# Reading a minibinder interface on a phage tail terminator protein

The target is a phage tail terminator family protein from Apilactobacillus: MFIKLILDELYRVFGANITIYRENVKEGFEEPSFFVPSPTLMSKSELGNKYKTNYSYQIIYFPHADHINDDIEDASMLFNYGFLNLGNYTVHNKNMTQSDNALVFTFDLYGLVIPKEDDIKMESLQDRS

The starting design is a minibinder of 63 residues: SVLDRIAAVIFSILQELDLDAADRRVVGHELLGIQLRLNDVPGTADDFVIEVEPDRVTVRPRQ

In silico complex, binder last:
Amino acid sequence: MFIKLILDELYRVFGANITIYRENVKEGFEEPSFFVPSPTLMSKSELGNKYKTNYSYQIIYFPHADHINDDIEDASMLFNYGFLNLGNYTVHNKNMTQSDNALVFTFDLYGLVIPKEDDIKMESLQDRS
Amino acid sequence: SVLDRIAAVIFSILQELDLDAADRRVVGHELLGIQLRLNDVPGTADDFVIEVEPDRVTVRPRQ
Repeated sequence: MFIKLILDELYRVFGANITIYRENVKEGFEEPSFFVPSPTLMSKSELGNKYKTNYSYQIIYFPHADHINDDIEDASMLFNYGFLNLGNYTVHNKNMTQSDNALVFTFDLYGLVIPKEDDIKMESLQDRS
Repeated sequence: SVLDRIAAVIFSILQELDLDAADRRVVGHELLGIQLRLNDVPGTADDFVIEVEPDRVTVRPRQ
């Protein structure tokens, strides 16, 4: 699952002391913090016996209330320097927008979901790289 | 220490960037300012000494 790669990159770029939420939390959101919702399926197409899927990911950064613009500028710089690759996947279409005193960072990952038959030969060909 | 963790983060970011030595030092100094704020460390980047080497980054308080 790609979410672990995203969380690991957040910790790598922002440091281990950051707070990350995956769900709305009734206990209250700390500031600063990150929210990483579930990704959005952009497209899915059938290609013979397989599917090609593309996903859009979102990370929302909530800054300290006392220095919103400065914290957003700092976070923007870190997102710009990081998030180049996530494991074997190249990050595409990075975009950053400030909305409602938060930074919305989006990017795309392209994945191939191979619809499956019990075909060991096809699996072996995919291991050749 | 917090400064050792900051140095490790800066190093990790710099290693992913294709920068010459002069640009590594400039970006390293910018990253130090950011990391000090993120970790609630008092002062600015100029209150610290950052050494950017090809194989390590170190950060310590200025004397």

The site is largely helical. One stretch of the target supplies Arg12, Val13 and Phe14, and another supplies Asp71, Asp74, Met77, Leu78 and Tyr81, with Tyr61 on a nearby strand. Helix 1 of the binder meets the first stretch, while helix 2 lies mainly along the second.

All structures and binding effects here are model predictions, so experiments might show something different. Each step makes one mutation in the current lead, the best design so far, and is judged against it.

## Where the two helices meet the target

Step 1 is I34L, and predicted affinity falls sharply relative to the starting design. Binder Ile34, in helix 2, rests against target Asp74, Met77 and Leu78. Leucine reaches the same residues, and binder Leu38 even gains a contact with target Phe14, so the contacts do not explain the loss. The exact shape of isoleucine, which branches closer to the backbone, may matter.

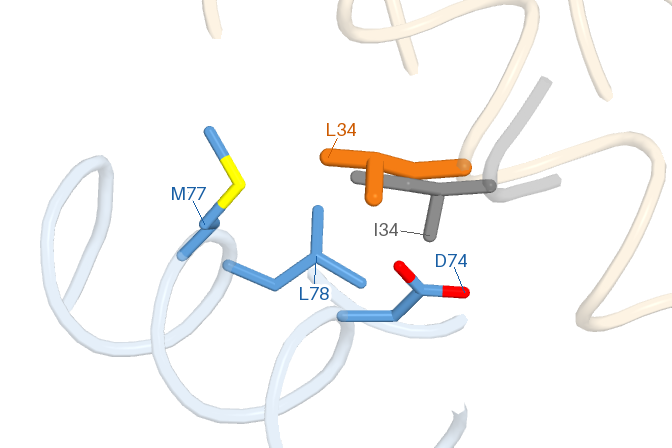
I34L beside target Asp74, Met77 and Leu78, with the old side chain gray, the new one orange and target residues blue. Each close-up shows one of several predicted models, with close polar atoms joined by dashes; the text goes by what most predictions agree on, which may be fewer bonds.

In step 2, S12Y impairs predicted binding. Binder Ser12, in helix 1, lies against target Arg12 and hydrogen bonds to it, partly through the backbone. Tyrosine touches and hydrogen bonds to both Arg12 and Glu9 of the target, but the backbone bond disappears. A small side chain may allow a closer approach that is worth more than the extra reach.

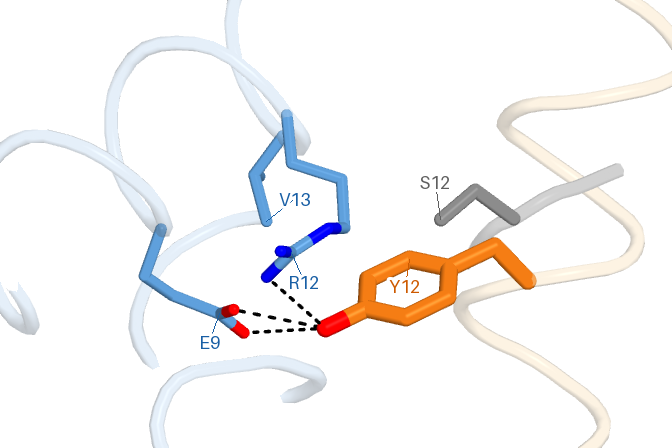
S12Y with target Glu9, Arg12 and Val13.

For I34F, step 3, the computed change in binding is a large decrease. Where isoleucine fits against target Asp74, Met77 and Leu78, the phenylalanine variant cannot be placed reliably on the target. The rigid ring is plausibly too large for this space.

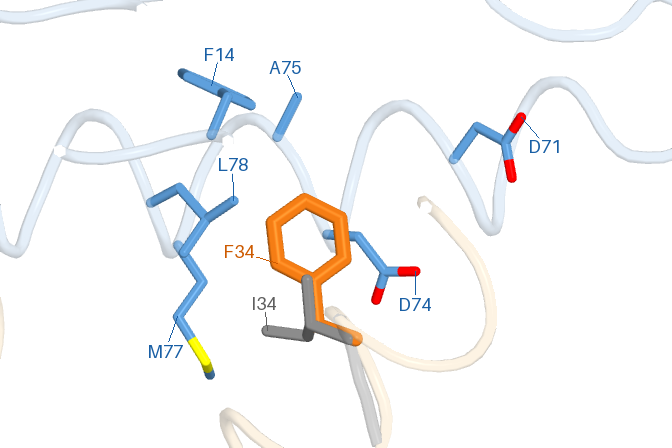
I34F laid onto the earlier design's pose, near target Asp74, Met77 and Leu78.

With I13P in step 4, modelled affinity drops steeply. Binder Ile13, in helix 1, makes a hydrophobic contact with target Val13, and the variant has no dependable bound structure. Proline lacks the backbone hydrogen that helical bonding needs, so it probably distorts the helix.

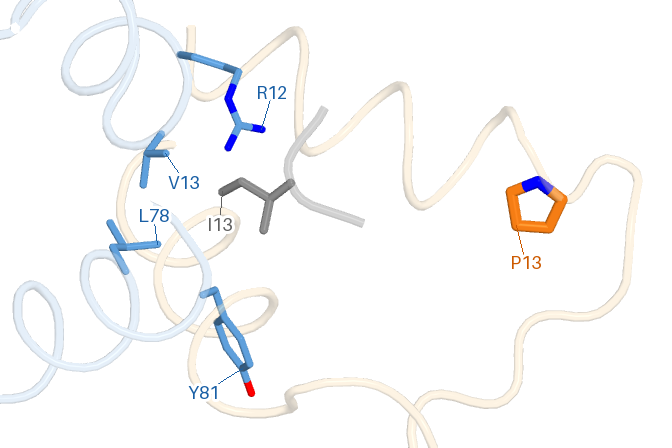
I13P laid onto the earlier design's pose, near target Val13, Leu78 and Tyr81.

Introduced in step 5, L31F greatly weakens predicted binding. Binder Leu31, in helix 2, sits against the ring of target Tyr81. Phenylalanine could in principle stack with that ring, yet the variant's placement is uncertain, perhaps because a second ring has no room.

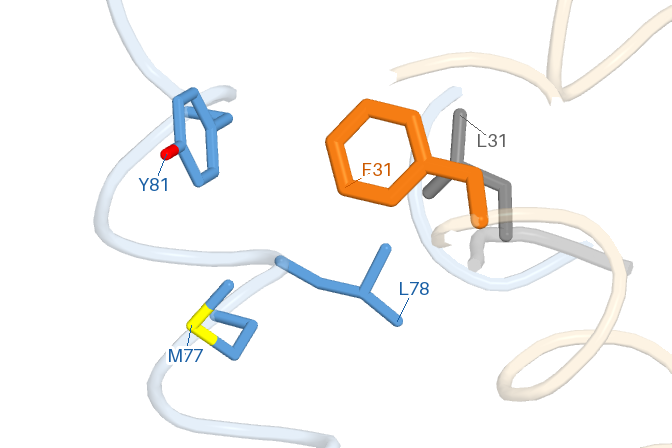
L31F with target Met77, Leu78 and Tyr81.

The expected effect of I13W, step 6, is a large loss of binding. No trustworthy arrangement emerges to replace the contact between binder Ile13 and target Val13. Tryptophan's bulk is the likely obstacle, suggesting that this position needs moderate size as well as a regular helix. The starting design remains the current lead.

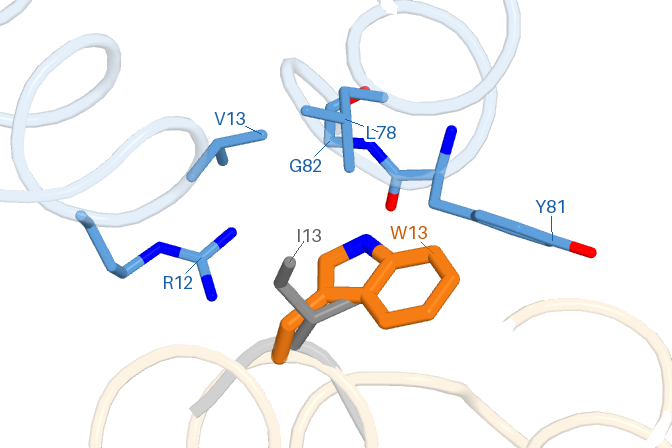
I13W laid onto the earlier design's pose, near target Val13, Tyr81 and Gly82.

## Helix 2 near target Phe14 and Leu78

Step 7 is L38R, and predicted affinity rises. Binder Leu38 only grazes target Phe14, Tyr61 and Leu78. Arginine forms a hydrogen bond to Tyr61 and a salt bridge with target Asp71. Its long, positively charged side chain appears to exploit polar partners that leucine cannot use. The L38R design becomes the current lead.

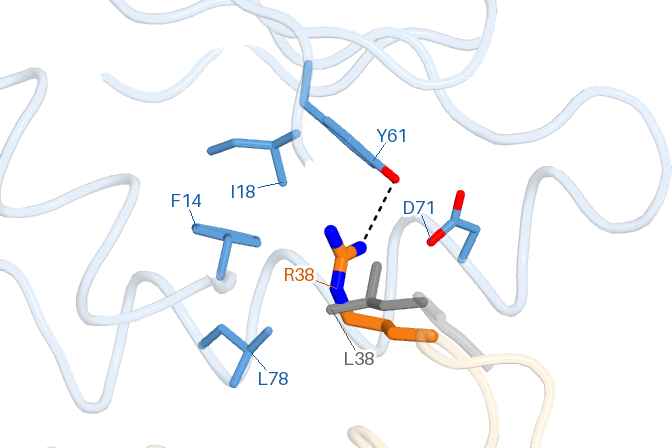
L38R with target Phe14, Tyr61, Asp71 and Leu78.

In step 8, Q35I reduces modelled binding. Binder Gln35 hydrogen bonds to the backbone of target Val13 in the starting design, though in the current lead it merely brushes Val13 and Leu78. Isoleucine keeps only the faint Leu78 contact, possibly because its shorter, branched side chain reaches less far across the site.

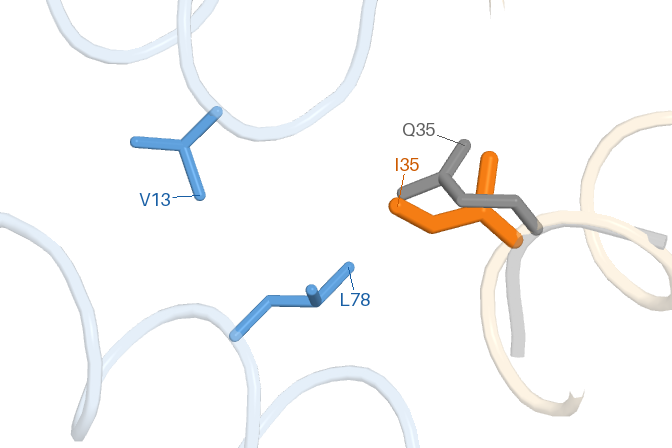
Q35I with target Val13 and Leu78.

For Q35F, step 9, there is essentially no computed change in binding. Phenylalanine trades the light contacts of glutamine for firmer packing against target Phe14 and Leu78. That packing may just offset the loss of the polar amide. The current lead keeps Gln35.

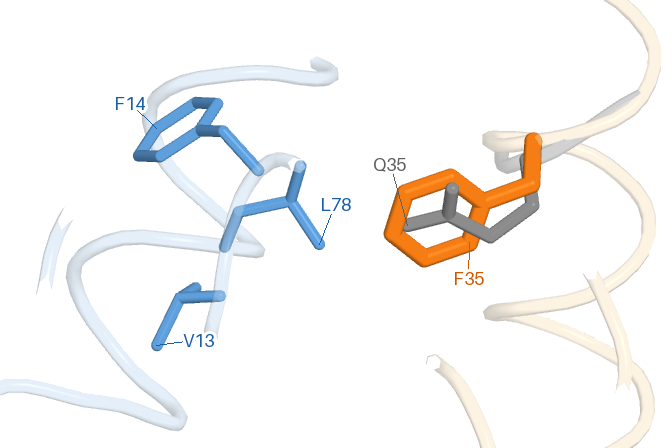
Q35F with target Val13, Phe14 and Leu78.

## Charged side chains and the hydrophobic patch

With E30L in step 10, predicted affinity falls far below that of the current lead. Binder Glu30, in helix 2, lies against target Met77 and hydrogen bonds to Tyr81. Leucine's side chain cannot accept that bond, which may be why the variant finds no convincing position on the target.

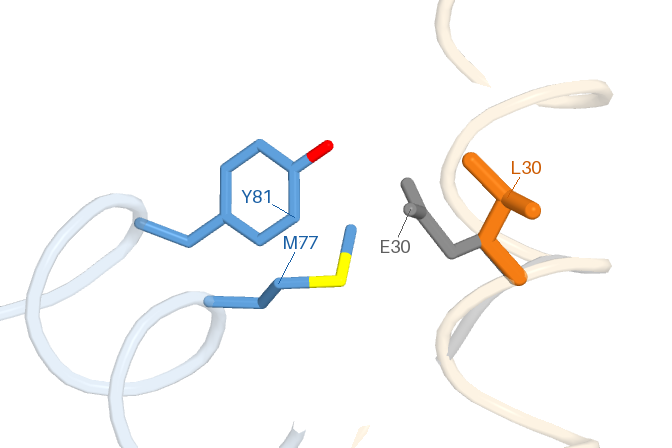
E30L laid onto the earlier design's pose, near target Met77 and Tyr81.

In step 11, E16G severely impairs modelled binding. Binder Glu16, in helix 1, makes only glancing contact with target Arg12, Leu84 and Asn85, and glycine retains just the touch on Leu84. So small a change hardly explains the result. Glycine's flexibility may destabilize the end of the helix.

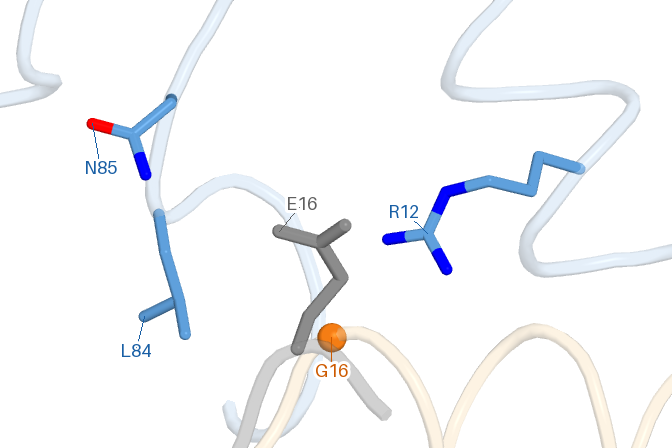
E16G with target Arg12, Leu84 and Asn85.

The predicted result of E30M, step 12, is a large decrease in binding. Methionine is flexible and might suit target Met77, but the complex can no longer be modelled with confidence. Like leucine, it cannot reproduce glutamate's hydrogen bond to target Tyr81, which points to the carboxylate as the important feature.

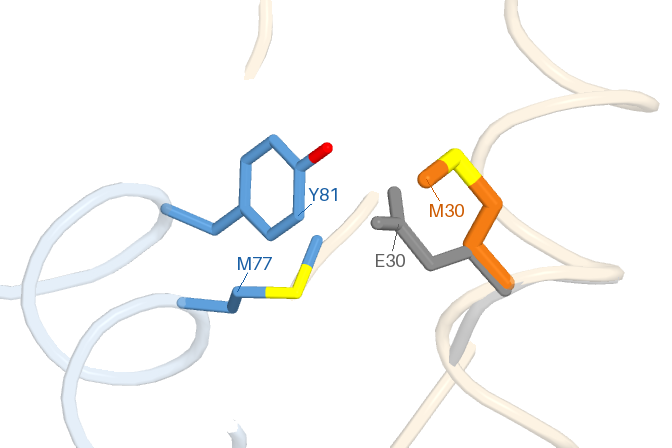
E30M laid onto the earlier design's pose, near target Met77 and Tyr81.

For the I34V variant in step 13, computed affinity drops sharply. Valine still meets target Asp74, Met77 and Leu78, so the contacts again offer no explanation. It branches like isoleucine but is one carbon smaller. Together with leucine and phenylalanine, it suggests that binder position 34 is sensitive to both volume and shape.

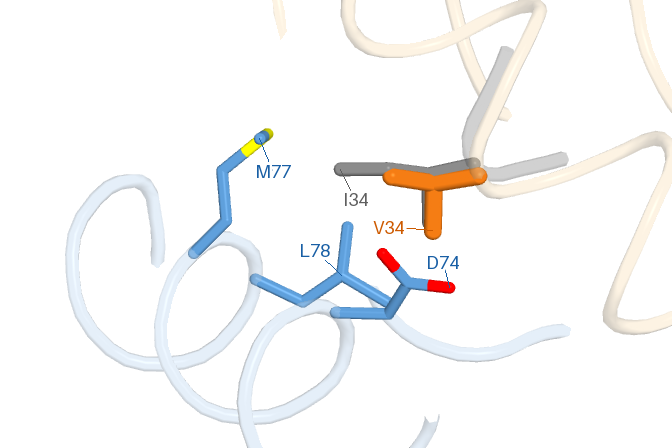
I34V with target Asp74, Met77 and Leu78.

Introduced in step 14, R5F has no appreciable effect on predicted binding. Binder Arg5, in helix 1, has no lasting contact with the target, whereas phenylalanine settles against target Gly15. This contact at the rim seems to add little, and the mutation is not carried forward.

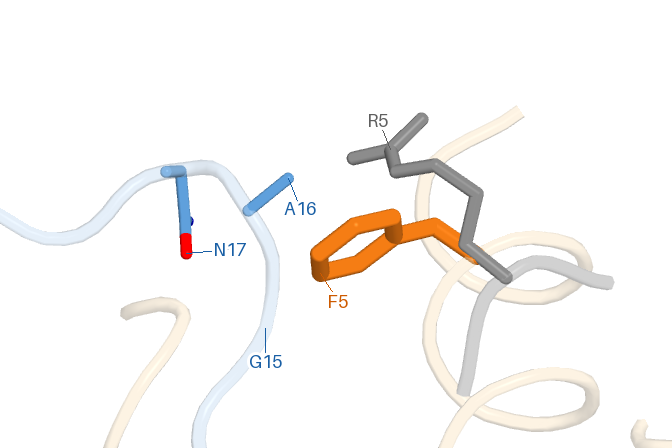
R5F with target Gly15, Ala16 and Asn17.

For R37I, step 15, the modelled change is a large loss of binding. Binder Arg37, in helix 2, forms a salt bridge with target Asp74. Isoleucine is short and uncharged, and the variant's binding geometry is unresolved. The charge pair probably helps hold the helix in place.

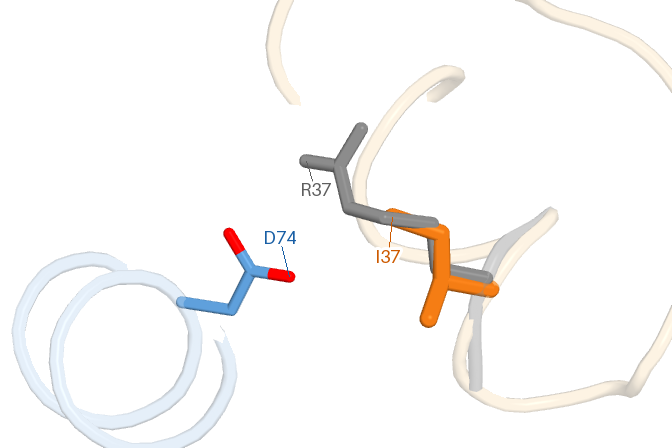
R37I laid onto the earlier design's pose, near target Asp74.

## Helix 1 around target Arg12

Step 16 is V9N, and predicted affinity stays about level. Binder Val9 lightly touches target Arg12 and Val13, and asparagine extends this loose contact to Phe14 and Gly15. Elsewhere, binder Glu30 loses its packing against target Met77. These small changes may cancel, and the current lead is unchanged.

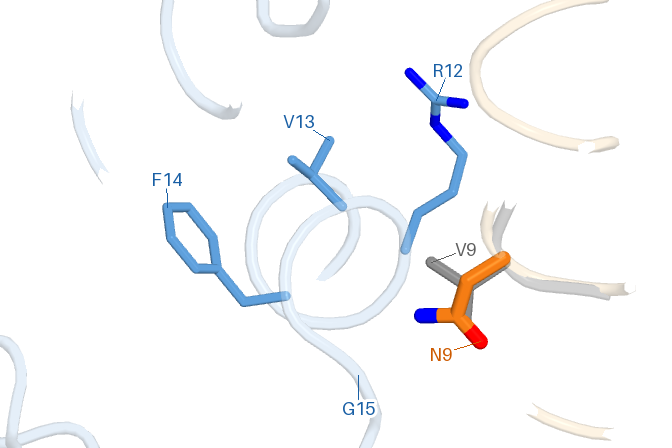
V9N with target Arg12, Val13, Phe14 and Gly15.

In step 17, V9Q improves predicted binding. Glutamine skims the same target residues as asparagine, so its own contacts do not account for the gain, although binder Glu30 now also packs against target Tyr81. Glutamine favors helices more than valine or asparagine does, and a steadier helix 1 may seat the binder better. V9Q joins L38R in the current lead.

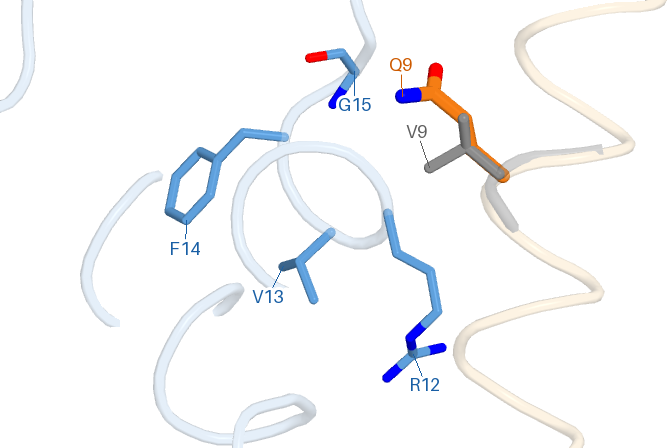
V9Q with target Arg12, Val13, Phe14 and Gly15.

For E16Q, step 18, the computed change in binding is negligible. In the current lead, binder Glu16 rests against target Arg12. Glutamine keeps that contact and adds a hydrogen bond to it. The negative charge therefore seems dispensable, consistent with glycine having acted through the helix. Glu16 is retained.

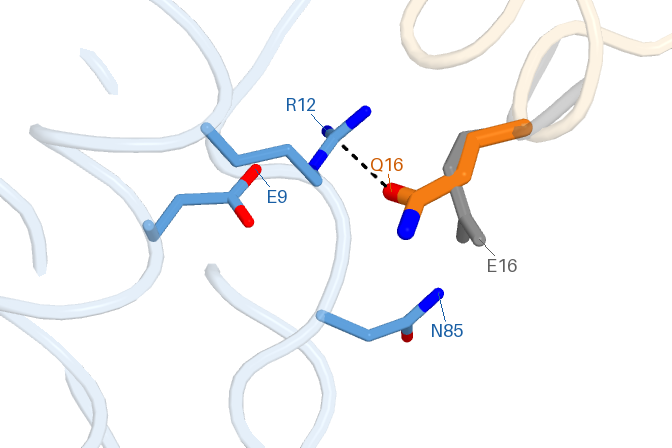
E16Q with target Glu9, Arg12 and Asn85.

## The interface as a whole

The best design overall carries V9Q and L38R. It is predicted to bind far better than the starting design, and its interface is modelled with confidence.

Its sequence is: SVLDRIAAQIFSILQELDLDAADRRVVGHELLGIQLRRNDVPGTADDFVIEVEPDRVTVRPRQ

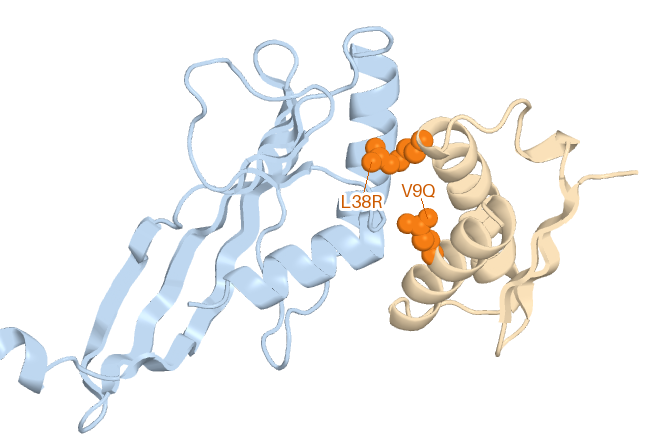
The whole final complex, with the target pale blue, the binder pale orange and the side chains changed by V9Q and L38R as orange spheres.

Against this target, the predictions favor a closely fitted aliphatic center. Binder Ile34 covers target Asp74, Met77 and Leu78, while binder Ile13, Leu17, Val27 and Leu31 gather around target Tyr81, with Ile13 also meeting Val13. The roles of Leu17 and Val27 rest on contacts alone, since neither is mutated.

Around that center, they favor polar side chains with specific partners: binder Ser12 for target Arg12, Glu30 for target Tyr81, Arg37 for target Asp74, and Arg38 for target Asp71 and Tyr61. In the binder's helix 1, glutamine is preferred at position 9, and either glutamate or glutamine serves at 16. Positions 5 and 35 accept phenylalanine without clear benefit.

The predictions argue against aromatic bulk at binder positions 12, 13, 31 and 34, proline at 13, glycine at 16, isoleucine at 35, and hydrophobic replacements for Glu30 or Arg37. At position 34, even leucine and valine are poor substitutes for isoleucine.